Antibody variants against a DUF2007 domain-containing protein

The target is a DUF2007 domain-containing protein from Alphaproteobacteria: MQPVIRSNDPVELSFAQSVLFDAGIHCVLLDQHMSVLEGSIGAIPRRLCVADDDLDAARSLLRNAGLGVTA

The starting antibody Fv, numbered sequentially along its heavy (H:) and light (L:) chains, is: VH: EVQLVQSGAEVKKPGSSVKVSCKASGGTSNNYAISWVRQAPGQGLEWMGVIFFFKGKPNYAQKFQGRVTITADESTSTAYMELSSLRSEDTAVYYCARRDFGEYRQSPEYWGQGTLVTVSS VL: NFMLTQPHSVSESPGKTVTISCTRSSGSIKSFYVQWYQQRPGSAPTTVIYEDTKRASGVPDRFSGSIDSSSNSASLTISGLKTEDEADYYCQSYDDSRLQKVFGGGTKLTVL

Predicted structure:
């Protein structure tokens, strides 16, 4: 599993997840509880991850939707 | 429990435009997509495009780029598909379909009843 | 660009098993989840299988989906055929080069 997007914006993550799900790409949202911890302002961003084989496709989809992706 | 109700059948002349509506009810998620699919008489299903969250940028099938516009009105829970420069081969039943994306990941697609658009002189 | 090829028609007797194939012409069938839709005459399509193998709510467990990487195909299998299973069946996958969904040509299932 490789991160395709890192964000603390729950709206951005939900949208990204929807784009991947609609295309039929399996994805998982990691660190879901870390960004809501009290006192964790500016802490580790949450990660939307895909399988290694899906990384290039997921990046293309998310870039087309106007989202920033990992390199 | 999601229900999609589409606007009624239309008869159009070549060169005109049609705008089909799709009103959703019963859903509680703010995170969903509306897709548009058409089916010409006796033919298979053909994907036209999708819009996410009614606020997202629509994405169109290459075949319909420049002729299709998909929009949404959040206040009425209604999506619209407008197809311009109509030709006889655009005669088809037009379906909307909704998929919800929530904390339980995603639903299967729920389909509207279809809207027949007939293009004839 | 790729195609999803389905047989034009299949037929089988009640109580028997039928398998409808969906072959991807280029790229891997595994890259994107496959959906299967049922369309009875005069009706809108309904989802029967999503994410390759998951049954939609209310779909009997005699419907199953599978993926075969060696033939680059997906399959819908219906066991214990009933007359109400008579319908058109469509598979669907995704083309990430054009950013669009692609449907198979459809298969007419007749239950004799």
């Amino acid at each position: 599993m490789q991160p395709v997007i890192r964000s603390n914006d729950p709206v951005e993550l939900s949208f990204a997840q929807s784009v991947l799900f609609d295309a039929g790409i399996h994805c998982v949202l990691l660190d879901q509880h870390m960004s809501v911890l009290e006192g964790s302002i500016g802490a580790i961003p949450r990660r939307l991850c895909v399988a290694d084989d899906d990384l290039d496709a997921a990046r293309s989809l998310l870039r087309n939707a106007g989202l920033g992706v990992t390199a | 429990e999601v229900q999609l109700v589409q606007s009624g059948a239309e008869v159009k002349k070549p060169g005109s435009s049609v705008k089909v509506s799709c009103k959703a009810s019963g859903g509680t998620s703010n995170n969903y997509a509306i897709s548009w699919v058409r089916q010409a008489p006796g033919q298979g299903l053909e994907w036209m495009g999708v819009i996410f969250f009614f606020k997202g940028k629509p994405n169109y099938a290459q075949k319909f780029q420049g002729r299709v516009t998909i929009t949404a009105d959040e206040s009425t829970s209604t999506a619209y598909m407008e197809l311009s420069s109509l030709r006889s081969e655009d005669t088809a039943v037009y379906y909307c379909a909704r998929r919800d994306f929530g904390e339980y990941r995603q639903s299967p697609e729920y389909w509207g009843q279809g809207t027949l658009v007939t293009v004839s002189s | 660009n790729f195609m999803l090829t389905q047989p034009h028609s299949v037929s089988e007797s009640p109580g028997k098993t039928v398998t409808i194939s969906c072959t991807r012409s280029s790229g891997s069938i595994k890259s994107f989840y496959v959906q299967w839709y049922q369309q009875r005459p005069g009706s809108a399509p309904t989802t029967v299988i999503y994410e390759d193998t998951k049954r939609a709510s209310g779909v009997p467990d005699r419907f199953s989906g599978s993926i075969d990487s060696s033939s680059n195909s997906a399959s819908l299998t219906i066991s214990g055929l009933k007359t109400e299973d008579e319908a058109d069946y469509y598979c669907q996958s995704y083309d990430d080069s054009r950013l669009q969904k692609v449907f198979g040509g459809g298969t007419k299932l007749t239950v004799l």

All structures and outcomes here are a model's predictions, not laboratory measurements.

The first mutant changes H:asparagine 31 to aspartate, in CDR-H1, and performs about as well as the starting design in silico. H:Asn31 hydrogen-bonds to target Ser18, while the aspartate bonds to both Ser14 and Ser18, a turn apart on a target helix. A carboxylate suits these hydroxyls, but the cost of stripping water from it may cancel the gain. The starting design remains the incumbent, the best so far and the basis for the next mutant.

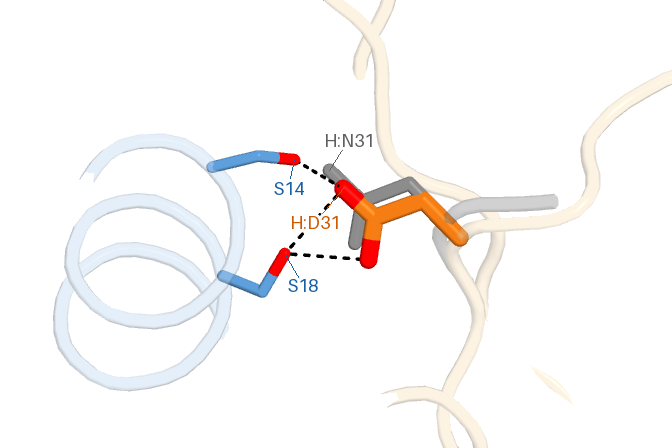
H:asparagine 31 to aspartate beside target Ser14 and Ser18, with the old side chain gray, the new one orange and target residues blue. In every panel, a dashed line is a polar contact in that particular model; a bond that most other predictions lack is treated as absent in the text.

Combining H:asparagine 59 to aspartate with L:lysine 101 to glycine gives a mutant that underperforms badly in silico. In the incumbent, H:Asn59 of CDR-H2 only grazes target Asn64, whereas L:Lys101 of CDR-L3 lies against target Asp22 and forms a salt bridge with it. The mutant cannot be placed reliably on the target. Losing the charge pair is a plausible cause, though the two substitutions are not separated here. Neither is kept.

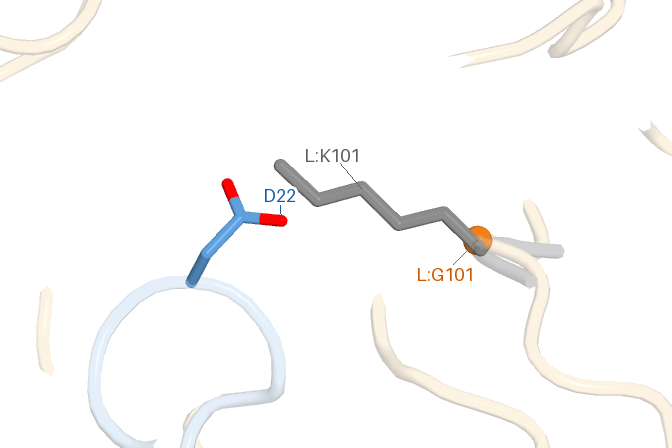
L:lysine 101 to glycine, with target Asp22.

On its own, L:lysine 101 to tyrosine also underperforms by a wide margin in silico and is dropped. Again no trustworthy arrangement of the complex emerges, and this time one position is responsible. Tyrosine is bulky and neutral, so the result suggests that target Asp22 needs a positive partner here.

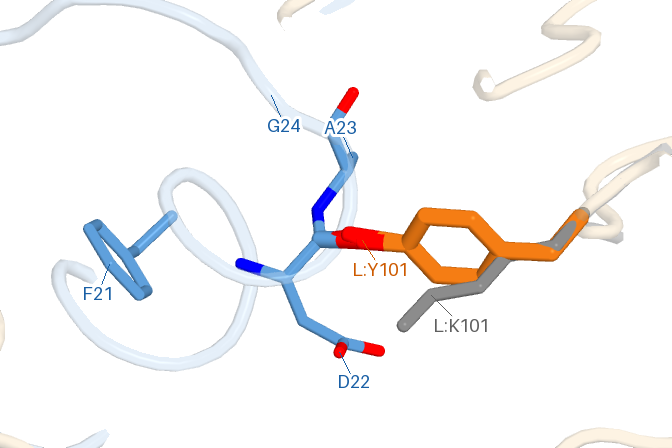
L:lysine 101 to tyrosine, with target Phe21, Asp22, Ala23 and Gly24.

The next mutant carries H:asparagine 31 to leucine and H:phenylalanine 101 to leucine, and it greatly underperforms the incumbent in silico. H:Leu31 trades the hydrogen bond to target Ser18 for packing against target Phe15 and Ser18. In CDR-H3, H:Phe101 covers target Ser18, Phe21 and Asp22, but leucine reaches only Ser18, and H:Gln106 loses touch with target Phe21 too. The broad ring probably covers this helix in a way leucine cannot, although the lost hydrogen bond may contribute. Both substitutions are discarded.

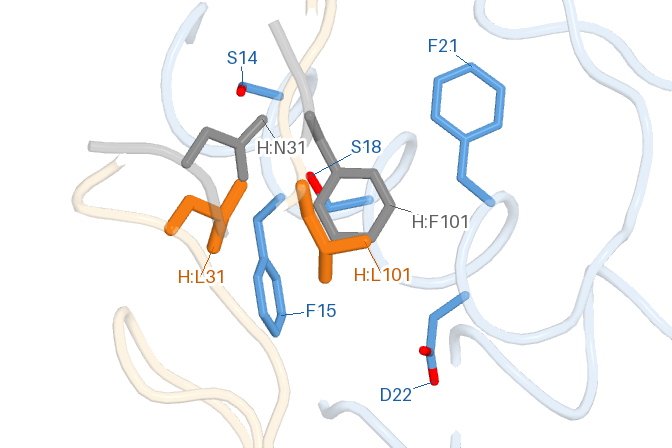
H:phenylalanine 101 to leucine and H:asparagine 31 to leucine, with target Ser14, Phe15, Ser18, Phe21 and Asp22.

With H:phenylalanine 53 to arginine and L:tyrosine 94 to proline, the design underperforms in silico, and the incumbent stands. Neither residue at H:53, in CDR-H2, contacts the target consistently. L:Tyr94 of CDR-L3 rests on target Ala23 and Leu61, while proline meets Ala23 and Gly24. The antibody shifts, gaining hydrogen bonds to target His26 and the Ala23 backbone but pulling L:Phe32 off target Ile25 and L:Asp96 off target Ala57. Proline may reshape the loop, though an indirect effect of the arginine cannot be excluded.

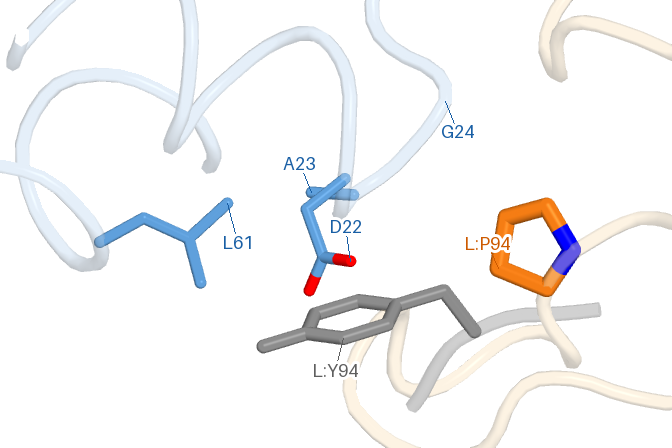
L:tyrosine 94 to proline, with target Asp22, Ala23, Gly24 and Leu61.

Changing H:phenylalanine 53 to methionine alone yields a mutant that outperforms the incumbent in silico and replaces it. The contacts do not explain why, since neither side chain has a lasting one with the target. A flexible methionine might let CDR-H2 settle more comfortably, but that is conjecture.

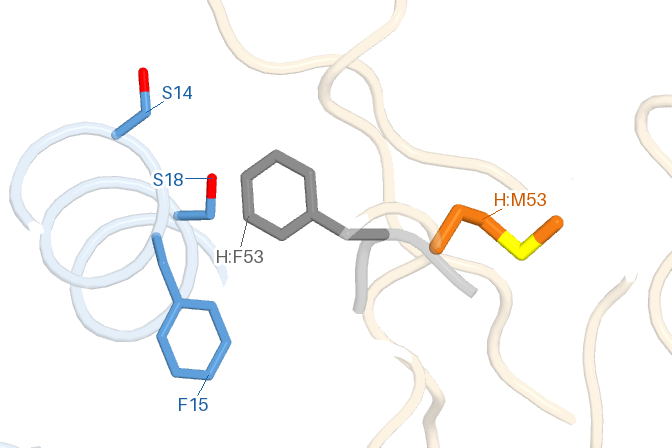
H:phenylalanine 53 to methionine, with target Ser14, Phe15 and Ser18.

Adding H:lysine 57 to tyrosine and L:aspartate 96 to isoleucine outperforms that new incumbent in silico. H:Lys57 of CDR-H2 only brushes target Ala65 and Gly66, whereas tyrosine lies against target Phe15, Asn64 and Ala65 and hydrogen-bonds to Asn64. In CDR-L3, isoleucine keeps the aspartate's contact with target Ala57 and adds target Leu61. Both substitutions replace a charge with a side chain suited to largely nonpolar surface, so either or both could account for the gain. They are carried forward together, despite the loss of the hydrogen bond from H:Asn31 to target Ser18.

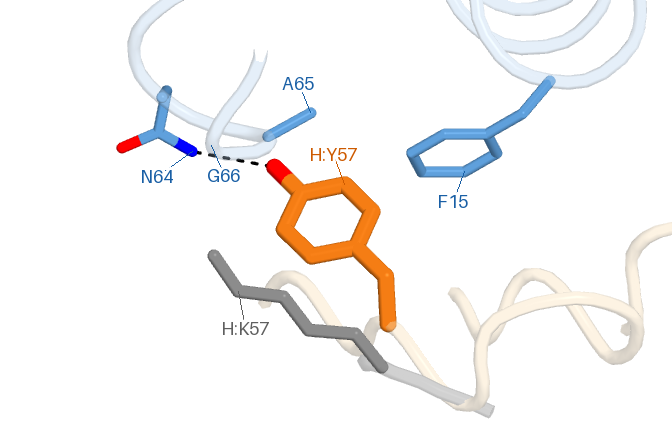
H:lysine 57 to tyrosine, with target Phe15, Asn64, Ala65 and Gly66.

A mutant pairing H:lysine 55 to methionine with L:tyrosine 94 to isoleucine underperforms severely in silico and is set aside. The methionine, in CDR-H2, touches target Phe15 as lysine does, and the isoleucine retains target Ala23 and Leu61, so the contacts offer little explanation. Both mutants that remove L:Tyr94 fare poorly, which hints that its ring or hydroxyl matters, but each also carries another substitution.

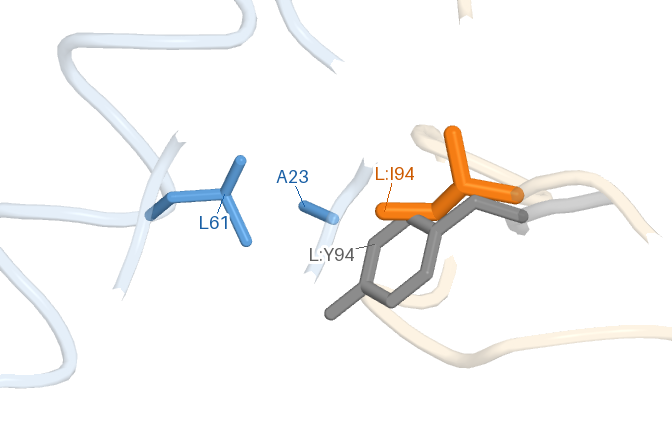
L:tyrosine 94 to isoleucine, with target Ala23 and Leu61.

In CDR-L1, L:serine 31 to glycine leaves performance level in silico and is not adopted. The serine skims target Gly24, Ile25 and Asp54, and glycine still skims Gly24 and Asp54. This side chain appears to contribute little from the edge of the interface.

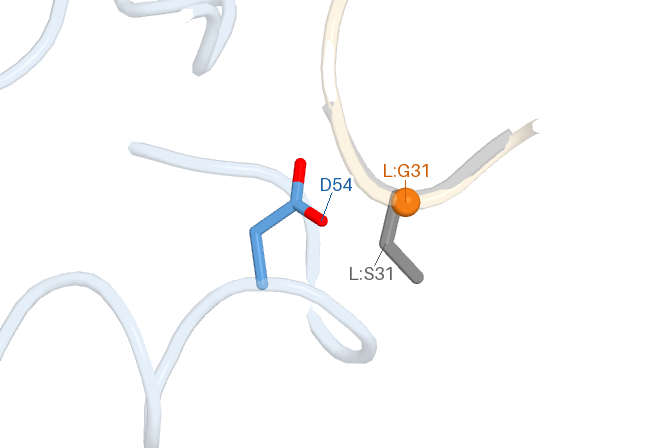
L:serine 31 to glycine, with target Asp54.

Together, H:lysine 55 to tryptophan and H:arginine 99 to histidine roughly match the incumbent in silico. Tryptophan extends the lysine's contact with target Phe15 to Val11 and Ser14. In CDR-H3, histidine hydrogen-bonds to target Asp22, which the arginine scarcely reaches. However, H:Phe54 loses target Val11 and L:Phe32 loses target Ala57, so the new contacts may largely be traded against old ones. The incumbent is unchanged.

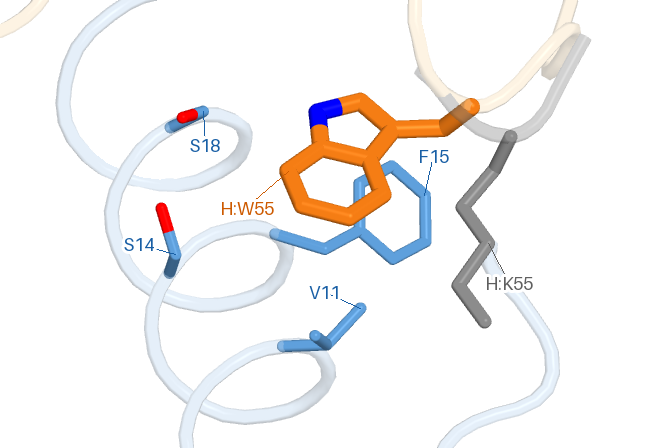
H:lysine 55 to tryptophan, with target Val11, Ser14, Phe15 and Ser18.

When H:lysine 55 to threonine accompanies L:isoleucine 96 to asparagine, the mutant underperforms in silico and is rejected. Threonine preserves the contact with target Phe15, while asparagine holds target Ala57 but gives up Leu61, just like the aspartate originally there. This fits a preference for a hydrophobic residue at L:96, although the threonine may share the blame.

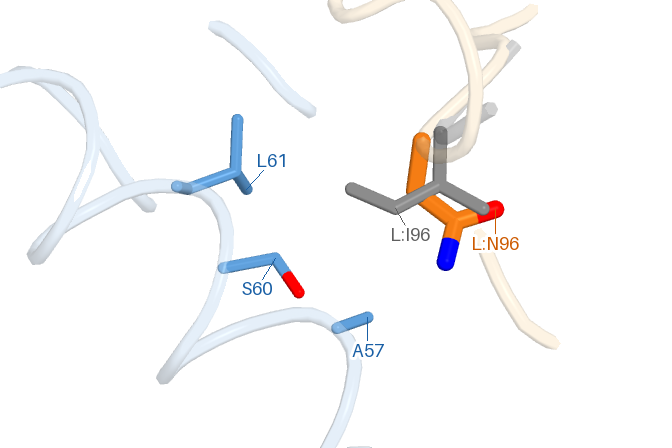
L:isoleucine 96 to asparagine, with target Ala57, Ser60 and Leu61.

The single substitution L:isoleucine 96 to leucine performs on a par with the incumbent in silico. Leucine covers the same target residues, Ala57 and Leu61, although L:Phe32 slips off the former and L:Leu99 off the latter. Nonpolar bulk seems to count for more here than the position of the branch. The isoleucine stays.

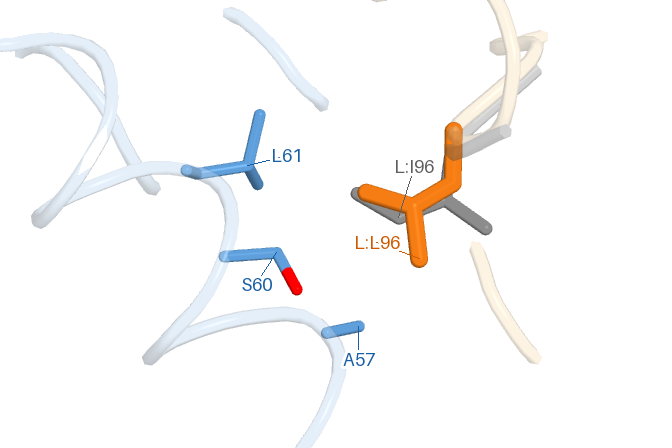
L:isoleucine 96 to leucine, with target Ala57, Ser60 and Leu61.

Within CDR-H2, H:phenylalanine 54 to leucine plus H:tyrosine 57 to tryptophan outperforms the incumbent in silico. H:Phe54 meets only target Val11, whereas leucine fits against Val11, Ser14 and Phe15 along the target helix. Tryptophan keeps the packing against target Phe15, Asn64 and Ala65, and although the tyrosine's hydrogen bond to Asn64 goes, H:Asn59 now supplies one. Closer enclosure of target Phe15 is a reasonable explanation, but neither substitution can be credited alone. This mutant becomes the incumbent.

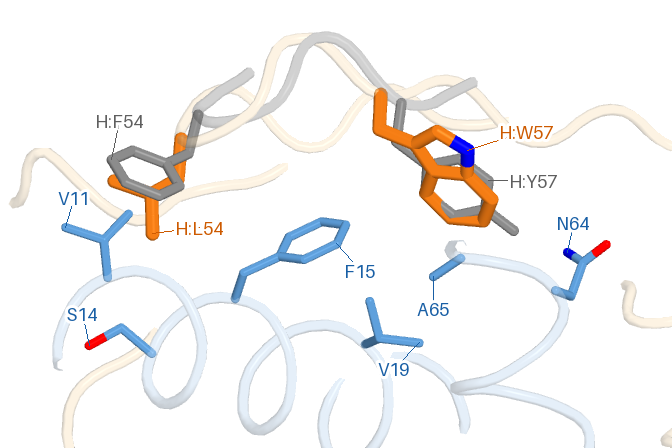
H:tyrosine 57 to tryptophan and H:phenylalanine 54 to leucine, with target Val11, Ser14, Phe15, Val19, Asn64 and Ala65.

Changing L:tyrosine 33 to leucine, in CDR-L1, makes no clear difference in silico, and the tyrosine is retained. Both residues sit against target Gly24 and His26 and form a main-chain hydrogen bond with the Gly24 backbone. That bond needs no particular side chain, which may explain the tolerance. Elsewhere, H:Glu103 loses its contact with target Leu29 and its salt bridge to target Arg46, with no evident net cost.

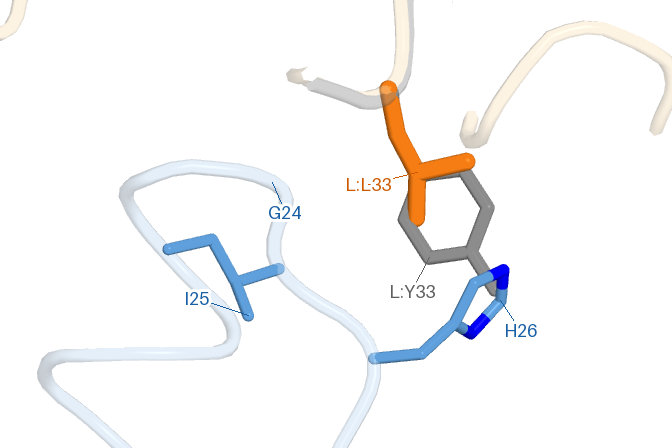
L:tyrosine 33 to leucine, with target Gly24, Ile25 and His26.

A CDR-L3 mutant with L:leucine 99 to tyrosine and L:lysine 101 to arginine comes out about even in silico and is not carried forward. Tyrosine keeps the leucine's contacts with target Leu61 and Asn64 and adds a hydrogen bond to target Ser60, while the bond from H:Asn59 to target Asn64 disappears. Arginine lacks the lysine's packing against target Asp22 but preserves the salt bridge. Set beside glycine and tyrosine at L:101, this points to positive charge as the feature that matters.

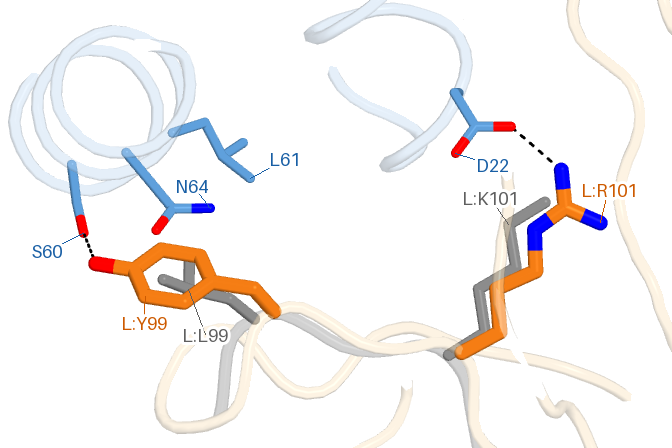
L:leucine 99 to tyrosine and L:lysine 101 to arginine, with target Asp22, Ser60, Leu61 and Asn64.

The best design overall carries H:phenylalanine 53 to methionine, H:phenylalanine 54 to leucine, H:lysine 57 to tryptophan and L:aspartate 96 to isoleucine. It far outperforms the starting design in silico, and its interface is predicted with confidence.

Its sequence is: VH: EVQLVQSGAEVKKPGSSVKVSCKASGGTSNNYAISWVRQAPGQGLEWMGVIFMLKGWPNYAQKFQGRVTITADESTSTAYMELSSLRSEDTAVYYCARRDFGEYRQSPEYWGQGTLVTVSS VL: NFMLTQPHSVSESPGKTVTISCTRSSGSIKSFYVQWYQQRPGSAPTTVIYEDTKRASGVPDRFSGSIDSSSNSASLTISGLKTEDEADYYCQSYDISRLQKVFGGGTKLTVL

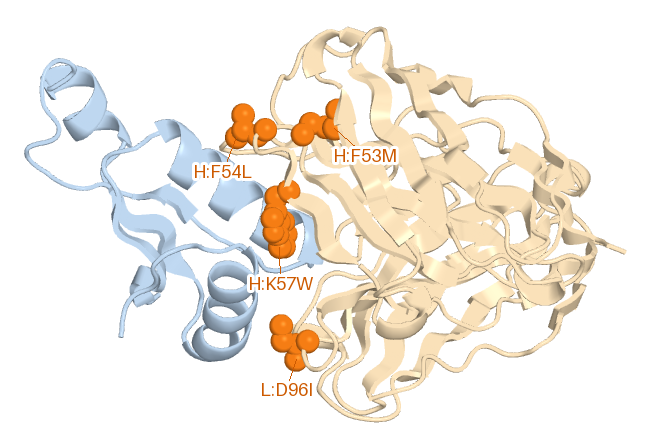
The whole final complex, with the target pale blue, the binder pale orange and the side chains that differ from the start as orange spheres.

Against this target, the predictions favor broad nonpolar coverage of the helical surface, together with a positive partner for target Asp22. That partner is lysine at L:101, with arginine apparently acceptable. The rings of H:Phe52 and H:Phe101 cover the target helix from Phe15 to Asp22, while leucine at H:54 and a large aromatic at H:57 gather around target Phe15. Target Ala57 and Leu61 suit isoleucine or leucine at L:96, with L:Tyr94 and L:Leu99 also resting on Leu61. Either tyrosine or leucine at L:33 supports the backbone bond to target Gly24, and methionine is preferred to phenylalanine at H:53 for reasons the contacts leave open.

The predictions argue against removing the charge at L:101. Less firmly, because the evidence comes from paired substitutions, they also disfavor losing the rings at H:101 and L:94 or placing a polar residue at L:96. Extra hydrogen bonds to target Ser14, Ser18 or Ser60 come with no clear predicted advantage, so they are a lower priority than the salt bridge and well-fitted hydrophobic packing.